# Side-chain preferences of an antibody Fv against a Streptomyces toxin-related protein

The target was the glycohydrolase toxin TNT-related protein from Streptomyces.

Target sequence: MRLWRRRKRQERPAGGAEVWDRFGSPLGRFAHPKGTPFAQRSLPPTHLKCGYHVYSWIRPWSPEDVERYGVIQSGKVAPWFGQPGGGTQFMLPEGISVQWLIDRGYIREEPVR

Starting Fv, numbered sequentially along each chain: VH: QITLKESGPTLVKPTQTLTLTCTFSGFSGEFFLRAKSWIRQPPGKALEWLASIFYDDEETYNPSLKSRLTVTKDTSKNQVVLTMTNMDPVDTATYYCARRKNHYFQYWGQGTLVTVSS VL: DIQMTQSPSSLSTSVGDRVTITCRASQDFRSTMAWYQQKPGKAPKLLIYDYHKRASGVASRFSGSGSGTDFTFTISSLQPEDVATYFCQQFPLGPFTFGQGTKLEIK

In silico complex, binder last:
Amino acid sequence: MRLWRRRKRQERPAGGAEVWDRFGSPLGRFAHPKGTPFAQRSLPPTHLKCGYHVYSWIRPWSPEDVERYGVIQSGKVAPWFGQPGGGTQFMLPEGISVQWLIDRGYIREEPVR
Amino acid sequence: QITLKESGPTLVKPTQTLTLTCTFSGFSGEFFLRAKSWIRQPPGKALEWLASIFYDDEETYNPSLKSRLTVTKDTSKNQVVLTMTNMDPVDTATYYCARRKNHYFQYWGQGTLVTVSS
Amino acid sequence: DIQMTQSPSSLSTSVGDRVTITCRASQDFRSTMAWYQQKPGKAPKLLIYDYHKRASGVASRFSGSGSGTDFTFTISSLQPEDVATYFCQQFPLGPFTFGQGTKLEIK
């Protein structure tokens, strides 16, 4: 079941000012603008006990990346798990995880403090 | 405690193929997520990155050496293997395996000197 | 075509002196510069990452700074154990590129 509707085709011209965060392992495909309140993410409450990670974009997701790998989609999260949702969520193309982005130099993990 | 250890021949003749193995130990569950890399250093010269292998088995290579390099991994043995074909005396170097964090090399093996000589 | 220019190639100075080593990158990689110390017969040791952040356990006399393509590594007060070769390193828009190294000696 999808927690969210596709809004736009391409939203993420990864300029290094953009910062994402995520509750969960780096094998996931979903992230949020840093600081999105947990309740707005519509994640299971158990994810609060998962690692919290912060990522900065350093290499843009180019038109060539879109052609080769797909669009990074964005949208508002629907209510679920007793949470109101409404936060902005990014979804990576199929087969691409946060760790995939780290390995190939698109993002870097930042210290949480 | 994470440790990395390179193993393989220390002397190779010109034209032969070099095979080096890096064995990882003391790692946590995150070991399999972090990229593993091979880096060499000719005596008295700069470090040169050779290859990396990722958690999803994708491989990257130094473009100047790509035709001579293959990197593989065996997760069941906690090993990464580098193969370099057609060795030449200019390939004499200390060969290191390393594990990345982000885009820098946090953990290094002790290195193994490989001499290419007839 | 990523190129790193590190200077000086060698440096001889006294205990207690301030040491400055520079690297220039051919492109701006959003401050991804790292600095390593390498003692003879040893693997490199990471000192500075993300151009200014000290790695865990690294003494406070080591620091990094810079912006754009110009980066500086500093030892505020040289100690005898700091005799080593120092390398800069850059990623992410190509192969990992290392500086040529700066051999640091004490007079």

All structures were computed, and every binding outcome was inferred from them rather than measured.

## The light-chain CDR-L2 edge

In the first round, adding light-chain p.Lys53Tyr was predicted to make binding much tighter. The lysine had formed a salt bridge with target Glu110, whereas the tyrosine lay against target Pro111. Aromatic rings pair well with proline, and this packing may have outweighed both the salt bridge and the contacts lost elsewhere, including a hydrogen bond from heavy-chain His103 to the backbone of target Ile107. This design became the reference, the basis for further edits and comparisons.

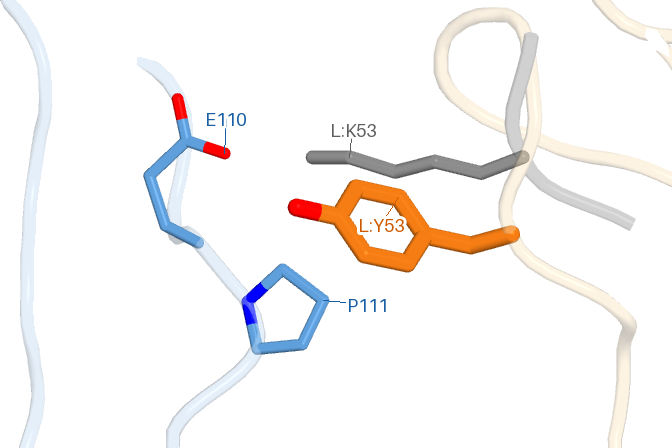
Light-chain p.Lys53Tyr is shown beside target Glu110 and Pro111, with the old side chain gray, the new one orange and target residues blue. These views use one predicted model apiece and draw its polar contacts as dashes; the text counts only contacts that most of the models share.

## Contacts around target Asp103 and Arg108

When heavy-chain p.Phe54Tyr and light-chain p.Ser31Glu were introduced into the reference in round 2, predicted binding declined sharply. Tyr54 retained the packing against target Asp103 and Arg104 and added a hydrogen bond to the Asp103 backbone, while Glu31 preserved the serine's backbone hydrogen bond to target Arg108. Heavy-chain His103 switched its hydrogen bond from target Ile102 to Ile107, and heavy-chain Glu58 gained a salt bridge with target Arg104. These contacts did not explain the decline, and the pair was dropped.

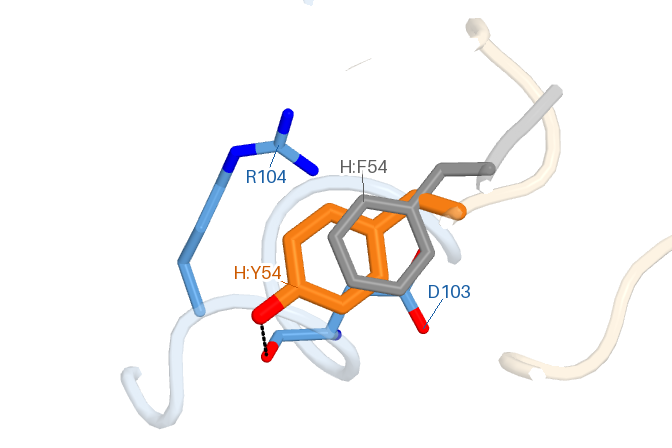
Heavy-chain p.Phe54Tyr is shown with target Asp103 and Arg104.

In round 3, light-chain p.Ser31Glu alone appeared detrimental to modelled binding and was set aside. The serine's backbone had bonded to target Arg108, but the glutamate held no stable contact. Because that bond had survived the same edit in round 2, its loss was at most a partial explanation.

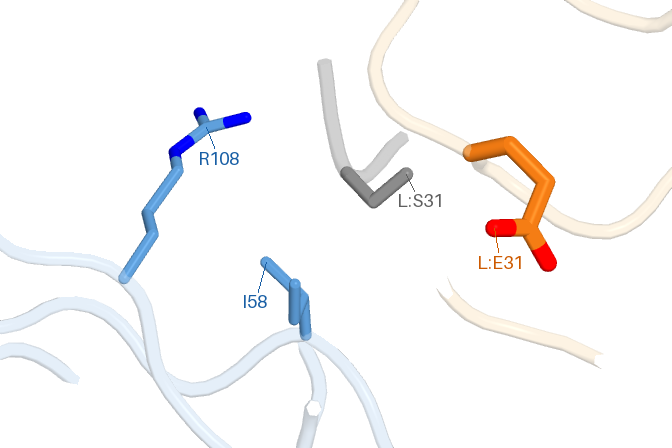
Light-chain p.Ser31Glu is shown with target Ile58 and Arg108.

Heavy-chain p.His103Trp, in round 4, merited attention because it severely impaired predicted binding. The histidine had hydrogen-bonded to the backbone of target Ile102 and rested against Gly105 and Arg108. With tryptophan, the Fv could not be placed reliably on the target. The larger ring plausibly did not fit so close to the target backbone, and histidine was retained.

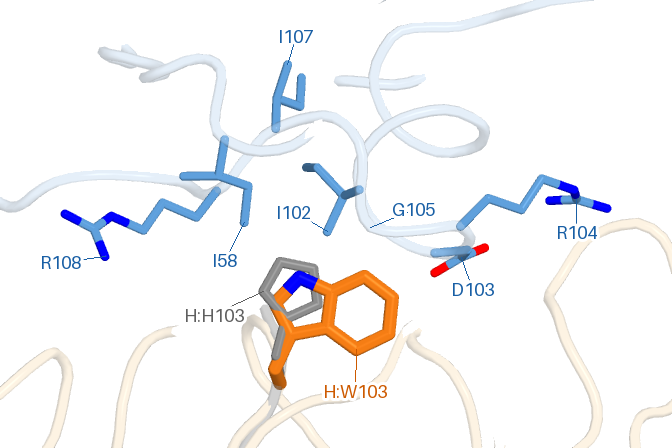
Heavy-chain p.His103Trp is shown among target residues including Ile102, Gly105, Ile107 and Arg108.

## The target helix and its flanks

Adding heavy-chain p.Tyr55Leu and light-chain p.Ser31Asp in round 5 was predicted to make binding much weaker. Tyr55 had packed against target Leu27 and Gln99 and hydrogen-bonded to Ser97, while light-chain Ser31 had bonded to target Arg108. The variant gave no dependable binding arrangement and was discarded. Leucine lacks both the ring and the hydroxyl of tyrosine, but its effect could not be separated from that of the new aspartate.

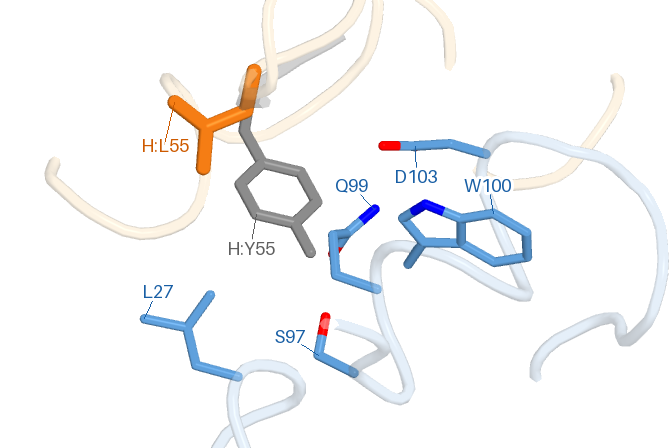
Heavy-chain p.Tyr55Leu is shown with target Leu27, Ser97, Gln99, Trp100 and Asp103.

When heavy-chain p.Ala35Pro and light-chain p.Ser31Glu were introduced in round 6, computed binding declined, and neither was kept. Proline packed against target Asp103, which alanine had only grazed. Light-chain Glu31 maintained the backbone bond to target Arg108, and heavy-chain Glu58 gained a salt bridge with target Arg104. The contacts offered no clear cause, although round 3 cast suspicion on Glu31.

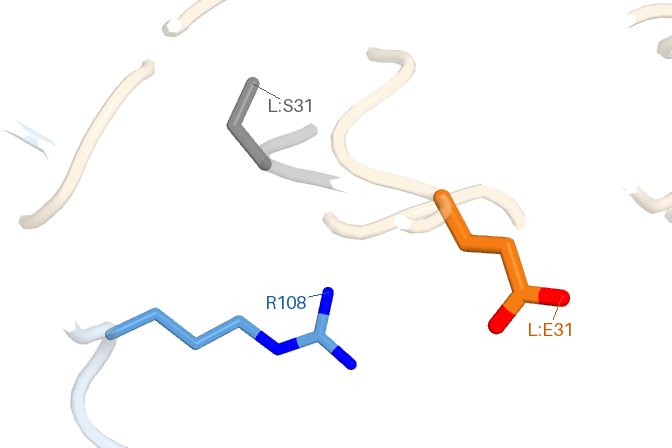
Light-chain p.Ser31Glu is shown near target Arg108, with the old binder superimposed on the new pose.

In round 7, heavy-chain p.Asp56Glu with light-chain p.Tyr51Leu appeared highly detrimental to predicted binding. Asp56 had formed a salt bridge with target Arg104, and Tyr51 had brushed target Arg108. No trustworthy complex emerged, so the pair was rejected. A longer acid might have misplaced the charge, or the tyrosine might have supported its own loop, but neither edit was tested alone.

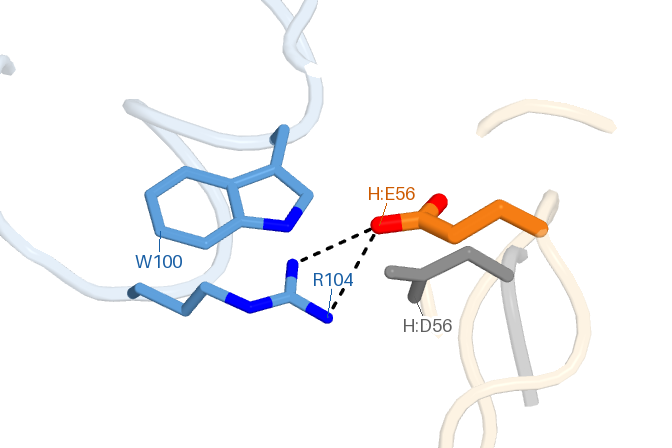
Heavy-chain p.Asp56Glu is shown with target Trp100 and Arg104.

Heavy-chain p.Glu30Trp and p.Asn102His, in round 8, were of interest because together they greatly impaired modelled binding. Glu30 had scarcely reached target Ser25 and Pro26, whereas Asn102 had packed against target Arg108 and Glu109 and hydrogen-bonded to the Glu109 backbone. The variant's placement was too uncertain to assign contacts, and it was discarded. Either the lost amide or the added bulk could have been responsible.

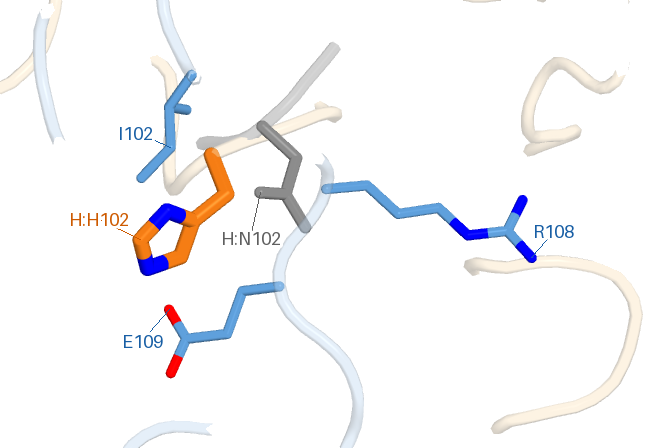
Heavy-chain p.Asn102His is shown with target Ile102, Arg108 and Glu109.

Adding heavy-chain p.Ala35Lys in round 9 was predicted to weaken binding greatly. The alanine had only just reached target Asp103, and although lysine offered a complementary charge, no reliable binding mode resulted. The site probably lacked room for a long, charged side chain, and alanine stayed.

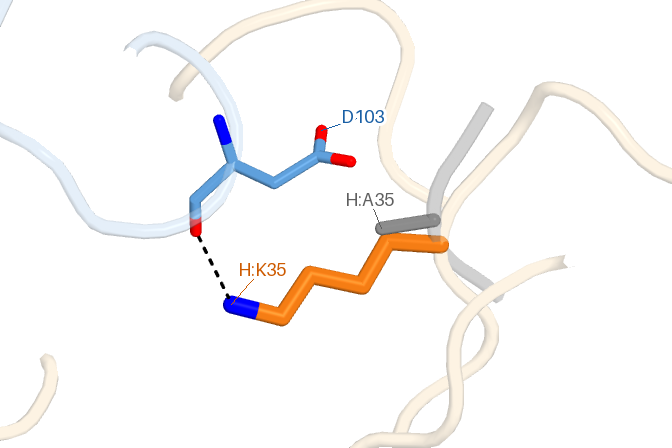
Heavy-chain p.Ala35Lys is shown beside target Asp103.

When heavy-chain p.Glu58Asp was introduced in round 10, predicted binding held roughly steady. The glutamate had packed against target Arg104, and the shorter aspartate formed a salt bridge with it, while heavy-chain Leu33 lost contact with target Pro26. Either acid seemed acceptable here, and the reference was left unchanged.

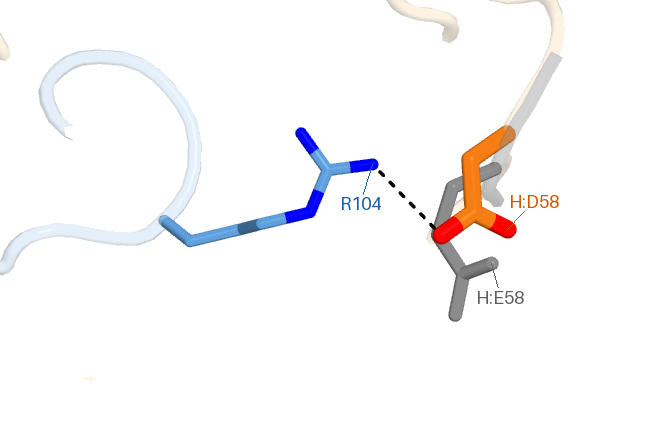
Heavy-chain p.Glu58Asp is shown beside target Arg104.

## The target loops and the adjoining helix

In round 11, heavy-chain p.Phe54Tyr with light-chain p.Arg30Tyr appeared strongly detrimental to computed binding. Tyr54 touched target Asp103 but lacked the phenylalanine's packing against Arg104. Light-chain Arg30 had made a backbone hydrogen bond to target Arg108, whereas Tyr30 lay along target Ile58, Arg59 and Pro60. Light-chain Ser31 also lost its bond to Arg108. The new packing, and polar contacts gained by heavy-chain Glu58 and His103, apparently did not compensate, and both edits were dropped.

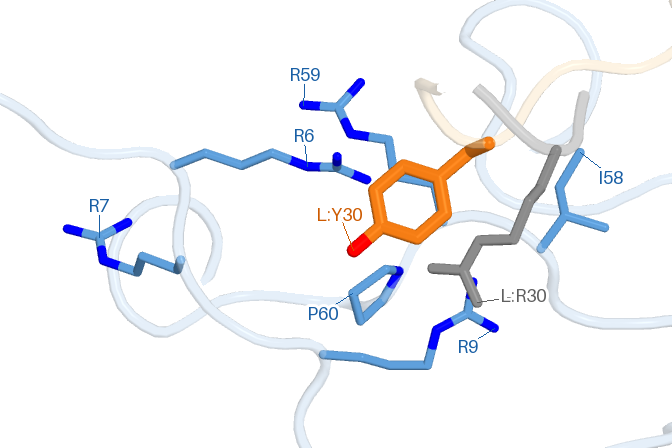
Light-chain p.Arg30Tyr is shown with target residues including Ile58, Arg59 and Pro60, with the old binder superimposed on the new pose.

Heavy-chain p.Leu33Ile and light-chain p.Pro92Asp, in round 12, merited attention because together they improved predicted binding. Isoleucine packed against target Pro26 and Leu27 just as leucine had, and light-chain position 92 made no lasting target contact before or after. The contacts therefore left the gain unexplained. A subtly different hydrophobic fit or a change in CDR-L3 flexibility was possible, but neither edit could be credited alone. Both joined light-chain Tyr53 in the new reference.

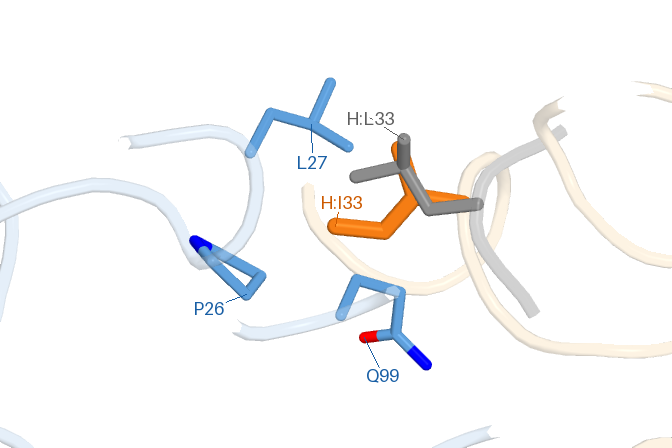
Heavy-chain p.Leu33Ile is shown with target Pro26, Leu27 and Gln99.

Adding light-chain p.Tyr53Arg in round 13 was predicted to make binding weaker. Arginine kept the tyrosine's contact with target Pro111 and restored a salt bridge with Glu110, but light-chain Tyr49 lost its own packing against Pro111. Lysine and arginine had now both paired with Glu110 and both fared worse than tyrosine, suggesting that this edge suited a neutral aromatic ring better than a flexible cation. Tyrosine was retained.

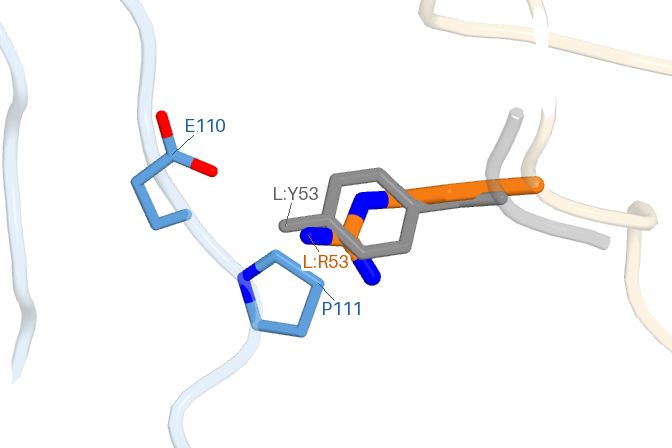
Light-chain p.Tyr53Arg is shown with target Glu110 and Pro111.

When heavy-chain p.Phe54Tyr and light-chain p.Pro95Leu were introduced in round 14, modelled binding declined, and the pair was set aside. Tyr54 preserved the packing against target Asp103 and Arg104 and added a hydrogen bond to the Asp103 backbone. Neither residue at light-chain position 95 engaged the target consistently. The contacts did not account for the loss, which could have come from either edit.

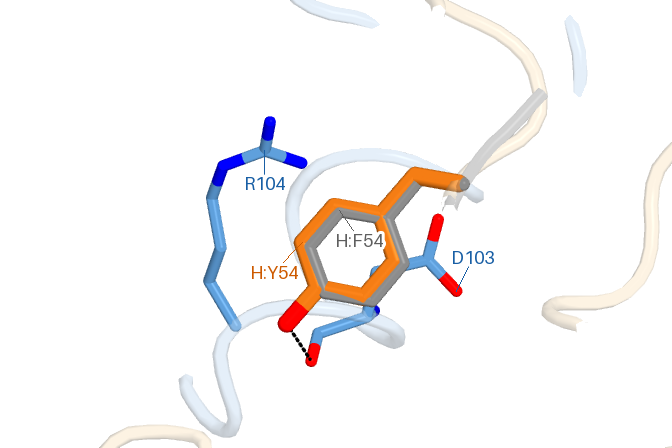
Heavy-chain p.Phe54Tyr is shown beside target Asp103 and Arg104.

In round 15, heavy-chain p.Ala35Pro alone appeared inconsequential for predicted binding and was not adopted. Proline again turned a marginal contact with target Asp103 into packing. Its tolerance, set against the result for lysine, suggested a need for compactness here and pointed further to light-chain Glu31 as the liability in round 6.

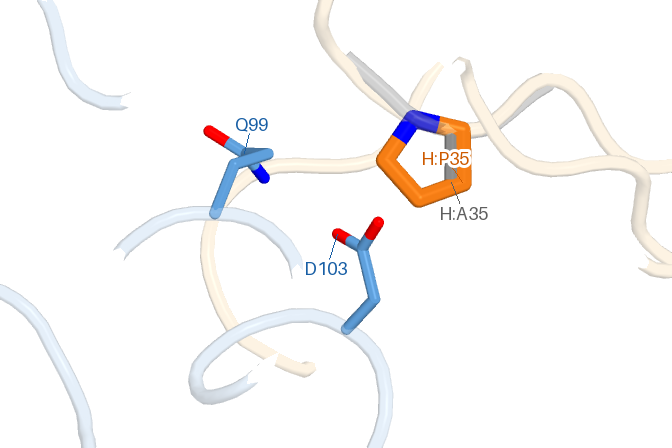
Heavy-chain p.Ala35Pro is shown with target Gln99 and Asp103.

## Light-chain CDR-L1 and heavy-chain CDR-H2

Light-chain p.Arg30Tyr, in round 16, was informative because it impaired computed binding on its own. In this reference the arginine only skimmed target Arg108. Tyrosine instead packed against target Ile58, Arg59 and Pro60, while light-chain Ser31 lost its backbone bond to Arg108. The added packing brought no net benefit, and arginine stayed.

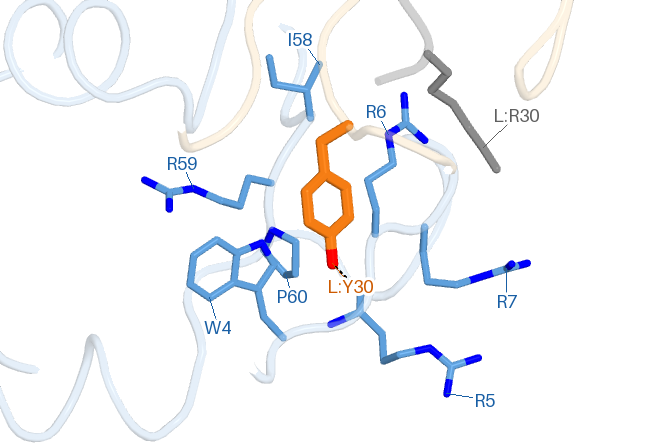
Light-chain p.Arg30Tyr is shown with target residues including Trp4, Ile58, Arg59 and Pro60, with the old binder overlaid on the new pose.

Adding heavy-chain p.Glu58Asp and light-chain p.Arg30Tyr in round 17 was predicted to weaken binding, and neither was kept. Asp58 replaced packing against target Arg104 with a salt bridge. The Fv shifted on the target, and light-chain position 30 exchanged its faint contact with target Arg108 for packing against Arg9. Since the aspartate had been neutral in round 10, the tyrosine was the likelier cause.

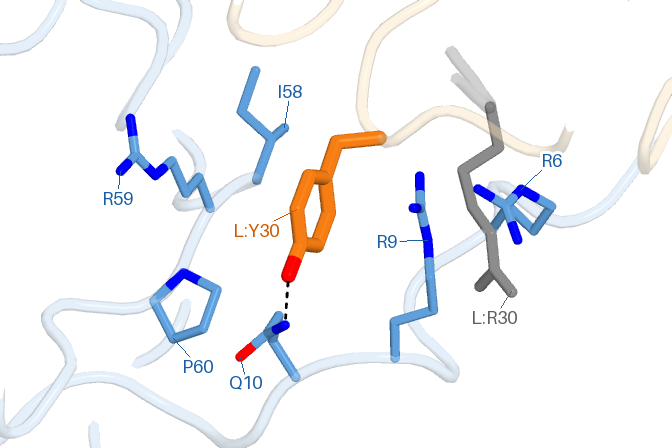
Light-chain p.Arg30Tyr is shown with target residues including Arg9, Ile58, Arg59 and Pro60, with the old binder overlaid on the new pose.

When heavy-chain p.Phe54Tyr and light-chain p.Arg30Tyr were introduced in round 18, predicted binding fell steeply, and the reference stood. Tyr54 kept contact with target Asp103 but lost Arg104, and Tyr30 lay against target Ile58, Arg59 and Pro60 instead of grazing Arg108. The drop exceeded that in round 16, implying an added cost from Tyr54. The light-chain Ser31 bond was not lost this time, so its disruption could not explain every result with Tyr30.

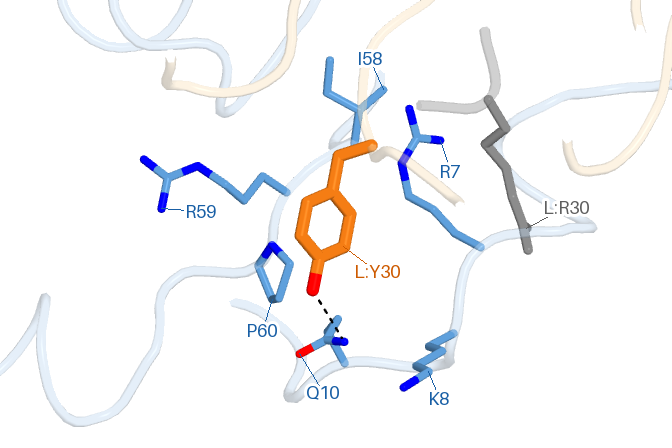
Light-chain p.Arg30Tyr is shown with target residues including Lys8, Ile58, Arg59 and Pro60, with the old binder overlaid on the new pose.

## The interface as a whole

The best design was that of round 12, carrying heavy-chain p.Leu33Ile and light-chain p.Lys53Tyr and p.Pro92Asp. It was predicted to bind far better than the starting Fv, although its interface was modelled with only moderate confidence.

Final Fv: VH: QITLKESGPTLVKPTQTLTLTCTFSGFSGEFFIRAKSWIRQPPGKALEWLASIFYDDEETYNPSLKSRLTVTKDTSKNQVVLTMTNMDPVDTATYYCARRKNHYFQYWGQGTLVTVSS VL: DIQMTQSPSSLSTSVGDRVTITCRASQDFRSTMAWYQQKPGKAPKLLIYDYHYRASGVASRFSGSGSGTDFTFTISSLQPEDVATYFCQQFDLGPFTFGQGTKLEIK

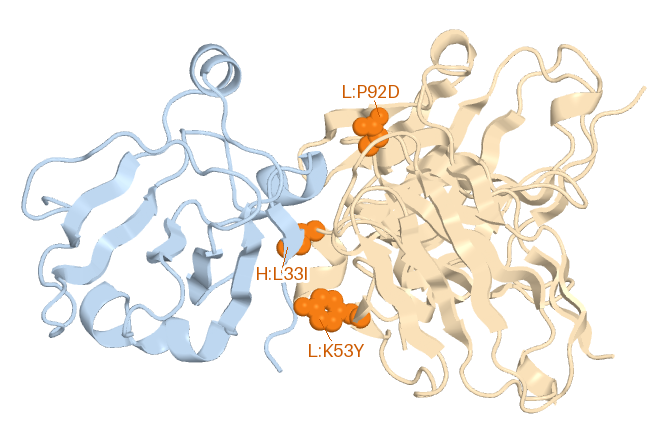
The whole final complex is shown with the target pale blue, the binder pale orange and the side chains that differ from the start as orange spheres.

The predictions most clearly favored tyrosine at light-chain position 53, packing with light-chain Tyr49 against target Pro111. In the heavy chain, the preferred design placed a branched hydrophobic residue at position 33 against target Pro26 and Leu27, and tyrosine at 55 against target Leu27, Ser97, Gln99 and Trp100. Target Asp103 and Arg104 were met by heavy-chain Phe54, with acids at heavy-chain positions 56 and 58 beside Arg104 and heavy-chain Arg100 bonded to the Asp103 backbone. Modestly sized polar residues, heavy-chain Asn102 and His103, also bonded to the target backbone, while light-chain Ser31 engaged target Arg108. Several of these roles rested on contacts alone or on paired edits.

The predictions disfavored tryptophan at heavy-chain position 103, lysine at heavy-chain 35 and, in every combination tried, tyrosine at heavy-chain 54. In the light chain, they argued against tyrosine at 30, an acid at 31 and a cation at 53. Overall, they favored aromatic packing at target Pro111 and preservation of the existing central fit over additional salt bridges, hydrogen bonds or bulk.